# Substitutions in a minibinder against NifT

The target is the protein NifT from *Azotobacter vinelandii*.

Target sequence: MPSVMIRRNDEGQLTFYIAKKDQEEIVVSLEHDSPELWGGEVTLGDGSTYFIEPIPQPKLPITVRAKRAGEA

Starting binder sequence: NQEEEDEEEAEEQVMLIASGLATIIVKRIERILGIRLSSRGRRRLKKIIRRILHRILERTLGPILKRIIAAARHQ

The two are predicted to dock like this:
């Protein structure tokens, strides 16, 4: 499970940096995006999907472990 | 083996640190020079800085982080 850094850029978009790949993408959708629950399935600008453990909405930036979804 | 896993984890941590520092440095450059880069320009500059920092930090901080990771596993 790669470590990823999620932050909000100056344009207000979520970004998703995948350390092992040295790859940064824009988050185009996030399954849960509320103060009570944030995370779940993440869809990136390149079409790939990841899963991050849902947690109460954190203060960004954060580093979490993510699992590549859609690769069963 | 465990030593290779610790080394890989340490490199991963260095890359995360480099990414965070690159963001800070880009914002500092804009502030010092009194400019505002386009979104594309900012991303390009950040990528360049991140790769430079990764190369430098891997040689200096990487071994230190590997030792810290190994020590944490033996507690």
């Amino acid at each position: 499970m790669p470590s990823v850094m999620i932050r909000r850029n100056d344009e207000g978009q979520l970004t998703f940096y995948i350390a092992k790949k040295d790859q940064e993408e824009i988050v185009v959708s996030l399954e849960h995006d509320s103060p009570e629950l944030w995370g779940g399935e993440v869809t990136l600008g390149d079409g790939s999907t990841y899963f991050i453990e849902p947690i109460p909405q954190p203060k960004l930036p954060i580093t979490v472990r993510a699992k590549r979804a859609g690769e069963a | 083996n465990q030593e290779e896993e610790d080394e890989e984890e340490a490199e991963e941590q260095v890359m995360l640190i480099a990414s965070g520092l690159a963001t800070i440095i880009v914002k500092r450059i804009e502030r010092i020079l009194g400019i505002r880069l386009s979104s594309r320009g900012r991303r390009r500059l950040k990528k360049i800085i991140r790769r430079i920092l990764h190369r430098i930090l891997e040689r200096t901080l990487g071994p230190i982080l590997k030792r810290i990771i190994a020590a944490a596993r033996h507690q």

Nothing here is measured: both the structures and the outcomes are computed predictions.

## Round 1: Ser19→His, Gly20→Met, Thr23→Asp, Ile52→Tyr

I can only afford variants that improve binding. Does this set qualify?

It doesn't; predicted binding goes down. On the binder's first helix, His19 still lies against target Tyr17, Met20 reaches target Met5 and Arg7, and Asp23 pairs with that arginine. Tyr52, on the second helix, makes no lasting contact. Losses at target Thr63 and Glu11 may outweigh these gains. The starting design remains the parent, the design on which new substitutions are made.

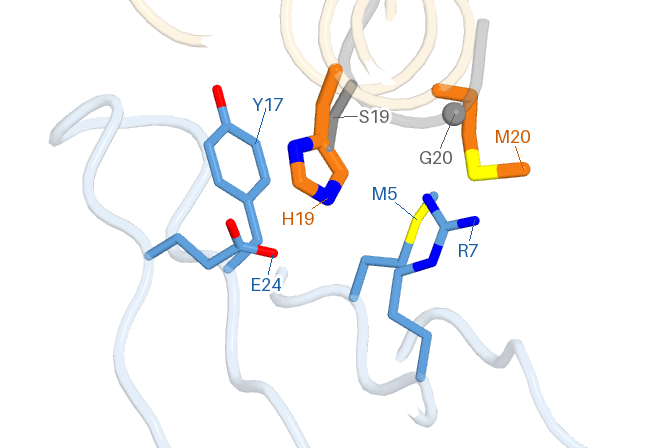
Ser19→His and Gly20→Met, with old side chains gray, new ones orange, and target Met5, Arg7, Tyr17 and Glu24 blue. Here and below, any dashes link polar atoms that lie close in one sampled model; the description keeps to bonds found in a majority of the models.

## Round 2: Glu8→Trp, Lys27→Arg

Are these gain-of-affinity substitutions?

No, predicted affinity drops sharply, and the parent stays. Originally these first-helix positions only graze target Lys20 and Asp10, respectively. The variant cannot be placed reliably on NifT, and such slight contacts don't explain why.

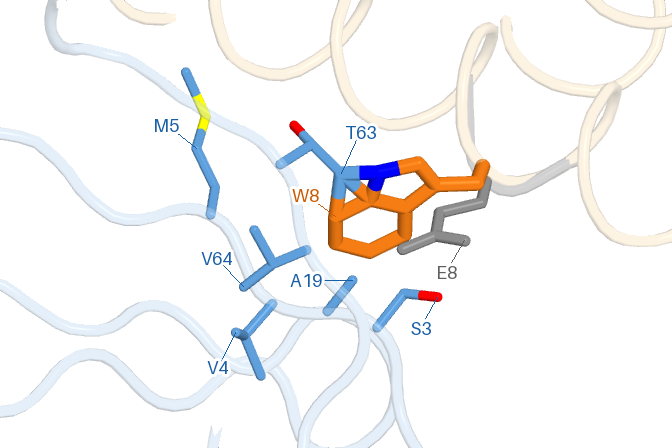
Glu8→Trp with target Ser3, Met5, Ala19 and Thr63, the old binder overlaid on the new pose.

## Round 3: Met15→Tyr, Ser19→Leu

Following these substitutions, how does the binder compare with the parent?

It probably binds worse in the prediction, and is set aside. Binder Met15 rests against target Ala19 and Asp22, whereas Tyr15 lies by target Met5 and Tyr17 and hydrogen-bonds to Arg7 and Glu24. Leu19 loses the serine's contact with target Tyr17. The binder sits differently, perhaps because the original arrangement cannot accommodate the larger side chains.

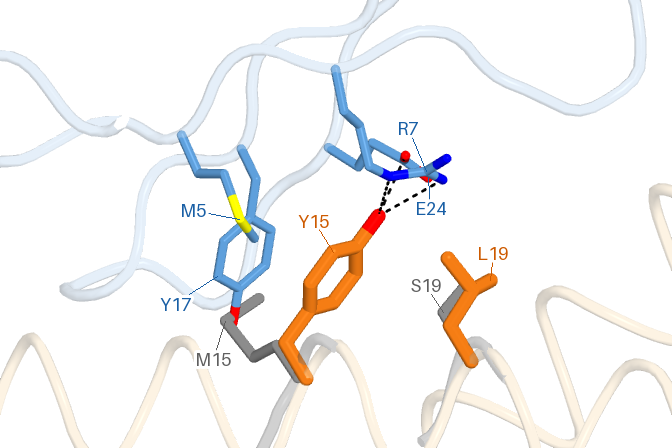
Met15→Tyr and Ser19→Leu with target Met5, Arg7, Tyr17 and Glu24, the old binder overlaid on the new pose.

## Round 4: Glu12→Ser, Leu16→Tyr, Ser19→Val, Arg42→Asn

Does this combination weaken binding?

Yes, predicted binding is far weaker, so the parent stays. In the parent, Glu12 and Arg42 form salt bridges with target Arg65 and Glu11, while Leu16 and Ser19 touch target Tyr17. The variant has no dependable placement. Removing both charges and enlarging the leucine could each contribute.

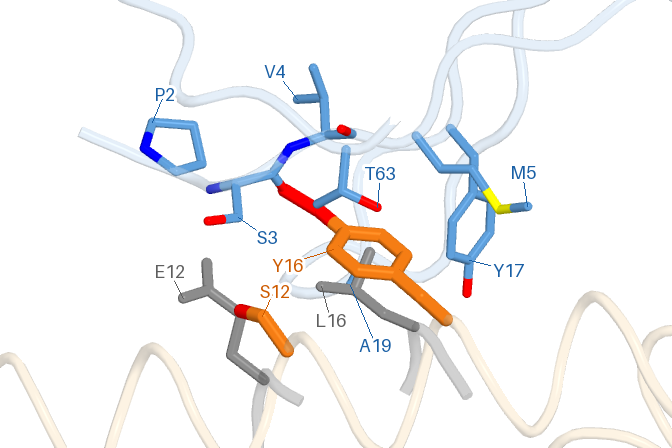
Leu16→Tyr and Glu12→Ser with target Ser3, Tyr17, Ala19 and Thr63.

## Round 5: Gly20→Asp, Gly62→His

My budget covers only improved binders. Does this pair qualify?

It doesn't; predicted binding is about flat, and neither is kept. Binder Gly20 only brushes target Arg7, whereas Asp20 forms a salt bridge with it and touches target Met5. Binder position 62 stays off the interface. The cost of stripping water from the aspartate may offset its new pairing.

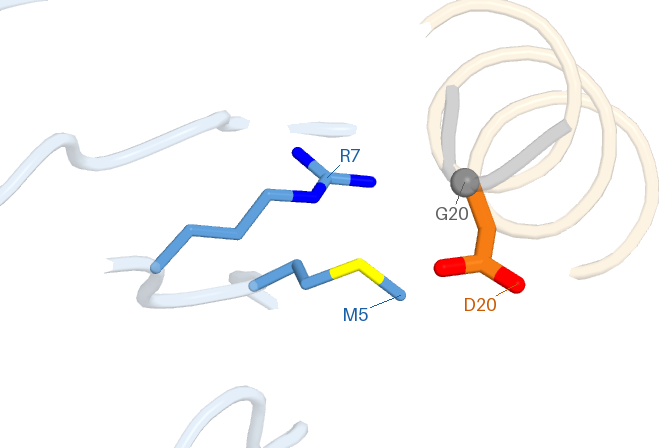
Gly20→Asp with target Met5 and Arg7.

## Round 6: Met15→Trp, Ser19→Trp, Arg42→Lys, Arg50→His

Do these substitutions bring a gain in affinity?

No, computed affinity falls steeply, and the parent is retained. Its Met15 and Ser19 lie over target Ala19 and Tyr17, and its Arg42 and Arg50 pair with target Glu11 and Asp22. No trustworthy arrangement emerges for the variant. Two tryptophans may crowd the interface, and a mostly neutral histidine would poorly replace arginine's charge.

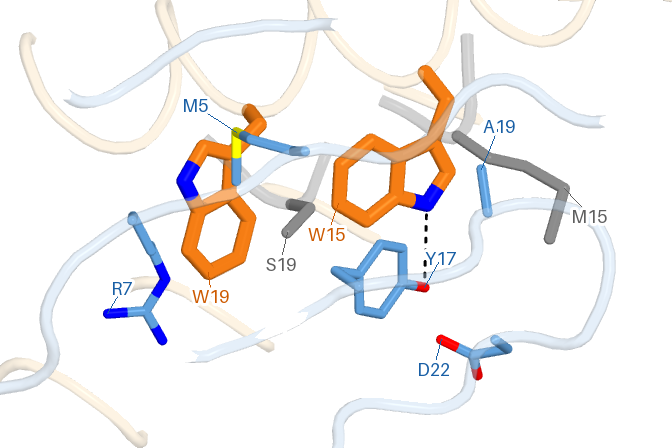
Met15→Trp and Ser19→Trp with target Met5, Arg7, Tyr17, Ala19 and Asp22.

## Round 7: Ser19→His, Lys46→Gln

With this pair in place, how does binding compare with the parent's?

It is predicted to be slightly better. Binder Ser19 touches only target Tyr17, but the histidine ring also reaches target Met5 and hydrogen-bonds to Glu24. On the second helix, Gln46 gives up a salt bridge with target Glu24 while removing a positive charge near target Arg7. Either substitution could be responsible, and both enter the new parent.

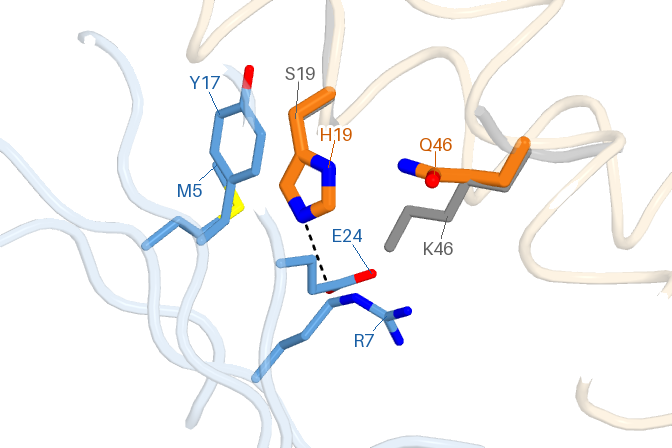
Ser19→His and Lys46→Gln with target Met5, Arg7, Tyr17 and Glu24.

## Round 8: Glu12→Asp, His19→Val

Do these substitutions weaken binding?

Yes, modelled binding weakens, and both are dropped. Binder Asp12 pairs with target Lys20, losing the glutamate's salt bridge to Arg65 and hydrogen bonds to Ser3. Val19 keeps target Tyr17 but misses Met5 and Glu24. Both replacements seem too short to maintain the parent's contacts.

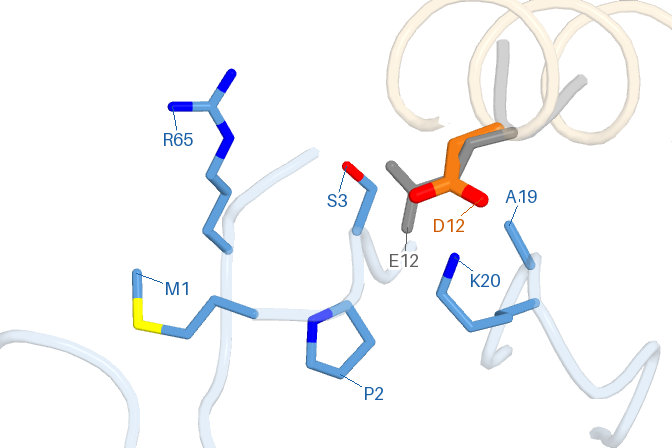
Glu12→Asp with target Ser3, Ala19, Lys20 and Arg65.

## Round 9: Arg51→Lys

I can only pay for better binding. Does Arg51→Lys qualify?

It doesn't; computed binding is about level, so Arg51 stays. Either side chain at this second-helix position forms a salt bridge with target Asp22, suggesting that the shape of the charged group matters little here.

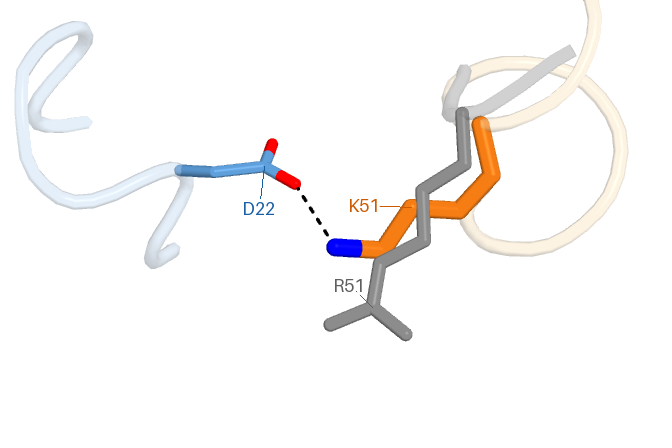
Arg51→Lys with target Asp22.

## Round 10: Gln46→Arg

Is Gln46→Arg a gain-of-affinity substitution?

Yes, predicted affinity improves, and this becomes the parent. Glutamine hardly reaches target Glu24, while arginine forms a salt bridge with it, despite sitting near target Arg7. Binder Arg50 gains a hydrogen bond to target Tyr17, and binder His19 loses its bond to Glu24. The restored attraction plausibly outweighs the nearby repulsion.

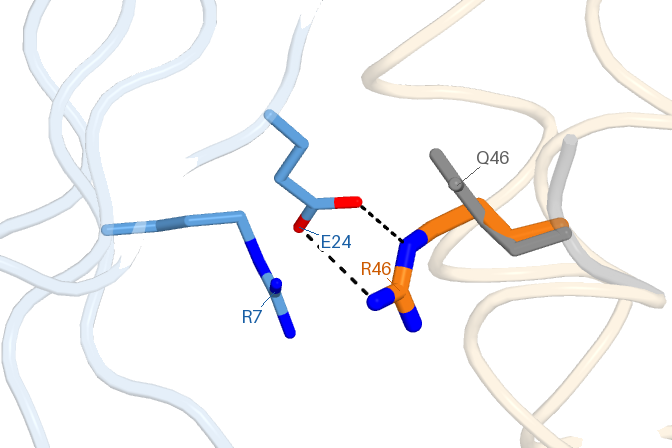
Gln46→Arg with target Arg7 and Glu24.

## Round 11: Glu12→Ser, Leu16→His, His19→Phe, Arg50→Phe

After these substitutions, how does the binder stand against the parent?

It is predicted to bind far worse and is discarded. The substitutions remove the charges that pair with target Arg65 and Asp22, put a polar ring where leucine meets target Tyr17, Ala19 and Thr63, and put a nonpolar one where histidine meets target Glu24. Any of these might hurt, but the variant's placement is too uncertain to tell.

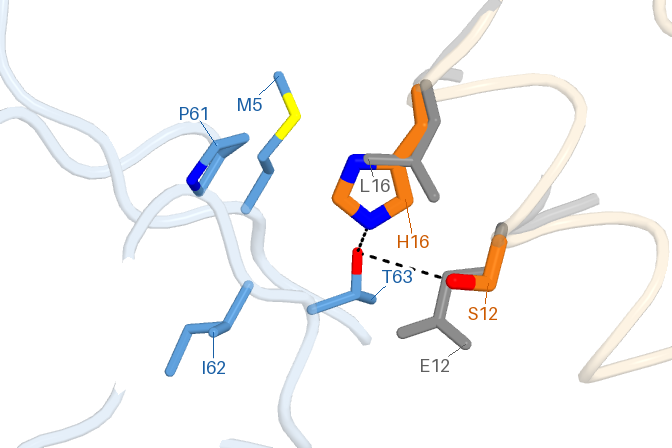
Leu16→His and Glu12→Ser with target Met5, Pro61, Ile62 and Thr63, the old binder overlaid on the new pose.

## Round 12: Gly20→Ser

Does Gly20→Ser weaken binding?

No, predicted binding looks unaffected. Like glycine, serine only skims target Met5, so a small side chain seems tolerated here. Contacts gained elsewhere, including a salt bridge from binder Arg50 to target Glu24, bring no clear benefit. The parent keeps Gly20.

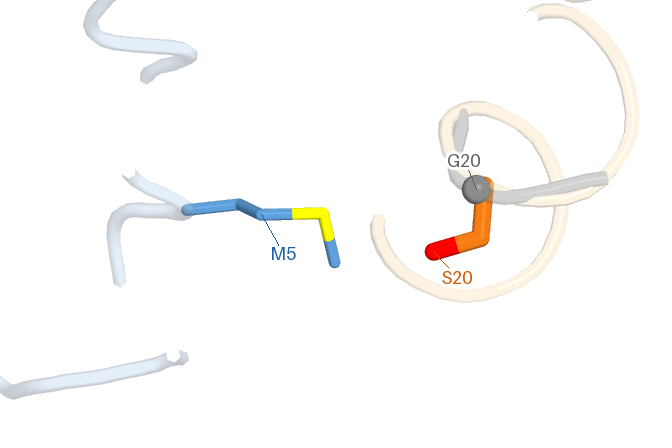
Gly20→Ser with target Met5.

## Round 13: Leu21→Ile, Thr23→Ile, Gly62→Lys, Ala72→Arg

I only have budget for variants that improve binding. Does this one qualify?

It qualifies; predicted binding rises greatly, and all four enter the parent. Binder Ile23 settles against target Arg7, which threonine only grazes, perhaps using the arginine's hydrocarbon stem. The other three make no steady target contact. On the second helix, Arg43 and Arg50 now lean on target Glu24, and Lys47 hydrogen-bonds to the backbone of target Asp22. Binder Glu9 and Arg51 lose their salt bridges. No single substitution can take the credit.

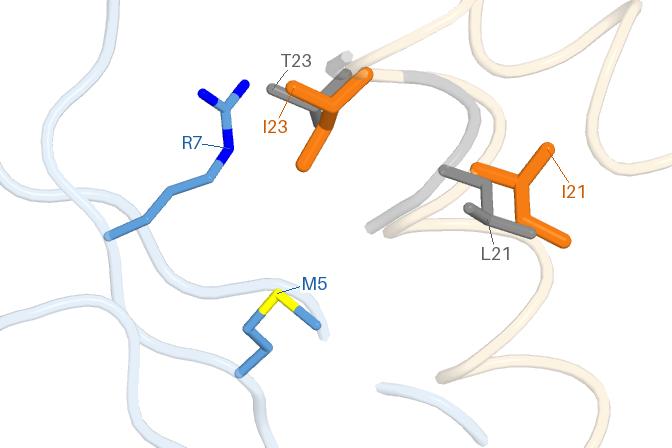
Thr23→Ile and Leu21→Ile with target Met5 and Arg7.

## Round 14: His19→Ser, Ile21→Leu, Ile23→Thr, Arg46→Lys

Does restoring these starting residues raise affinity?

No, predicted affinity is much lower, and the parent stays. Binder Ser19 retains target Tyr17 but lacks histidine's contacts with Met5 and Glu24, a possible cause. Thr23 and Lys46 keep their predecessors' contacts, and position 21 still has none. Binder Lys62 and Arg72 remain, so they appear insufficient to sustain the earlier gain.

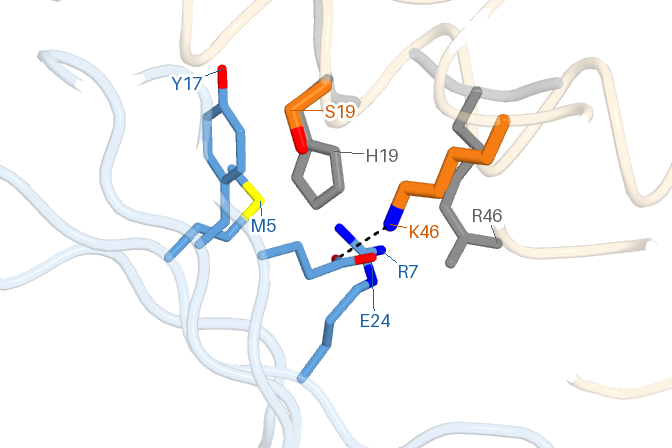
His19→Ser and Arg46→Lys with target Met5, Arg7, Tyr17 and Glu24.

## Round 15: Lys27→Arg, Arg42→Tyr

Following this pair, how does the binder compare with the parent?

It is expected to bind far worse, and neither is kept. Binder Arg42 forms salt bridges with target Asp10 and Glu11, whereas Tyr42 hydrogen-bonds to target Arg7. Binder Arg27 pairs with Asp10, which lysine scarcely reaches, but apparently cannot compensate. Lys27→Arg also appears in round 2, so it may share the blame.

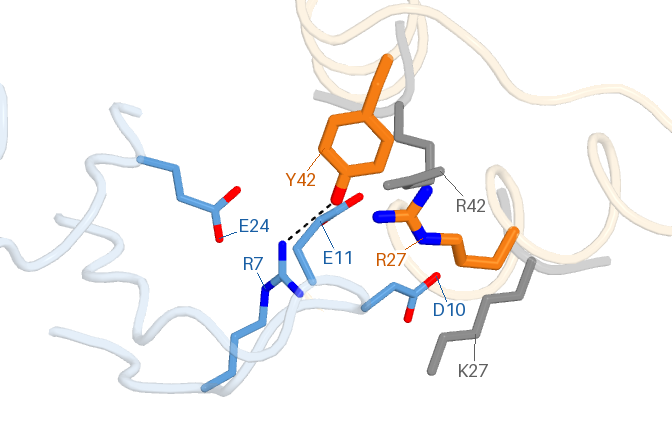
Arg42→Tyr and Lys27→Arg with target Arg7, Asp10, Glu11 and Glu24.

## Which design comes out best?

The round 13 design does, with predicted binding far better than at the start. It carries Ser19→His, Leu21→Ile, Thr23→Ile, Lys46→Arg, Gly62→Lys and Ala72→Arg.

Final sequence: NQEEEDEEEAEEQVMLIAHGIAIIIVKRIERILGIRLSSRGRRRLRKIIRRILHRILERTLKPILKRIIAARRHQ

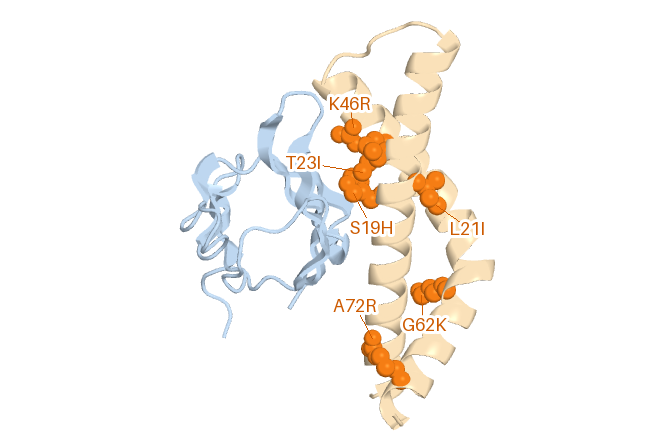
The final complex, with the target pale blue, the binder pale orange, and side chains that differ from the start as orange spheres.

## What does NifT want from a binder?

On the first helix, the predictions favor Glu12, long enough to reach target Ser3 and Arg65, and moderately sized nonpolar Met15 and Leu16 around target Ala19. They favor His19 spanning target Met5, Tyr17 and Glu24, and Ile23 against target Arg7, though neither is tested alone.

On the second helix, they favor positive charges facing the target's acids: Arg42 for Asp10 and Glu11, Arg46 for Glu24, and Arg50 for Asp22 and Glu24. Only Arg46 has its benefit isolated, relative to glutamine. Binder position 20 tolerates serine, and 51 tolerates lysine.

Judging from combined substitutions, the predictions argue against shortening binder Glu12, putting bulky rings at 15 or 16, and removing the positive charge at 42 or 50.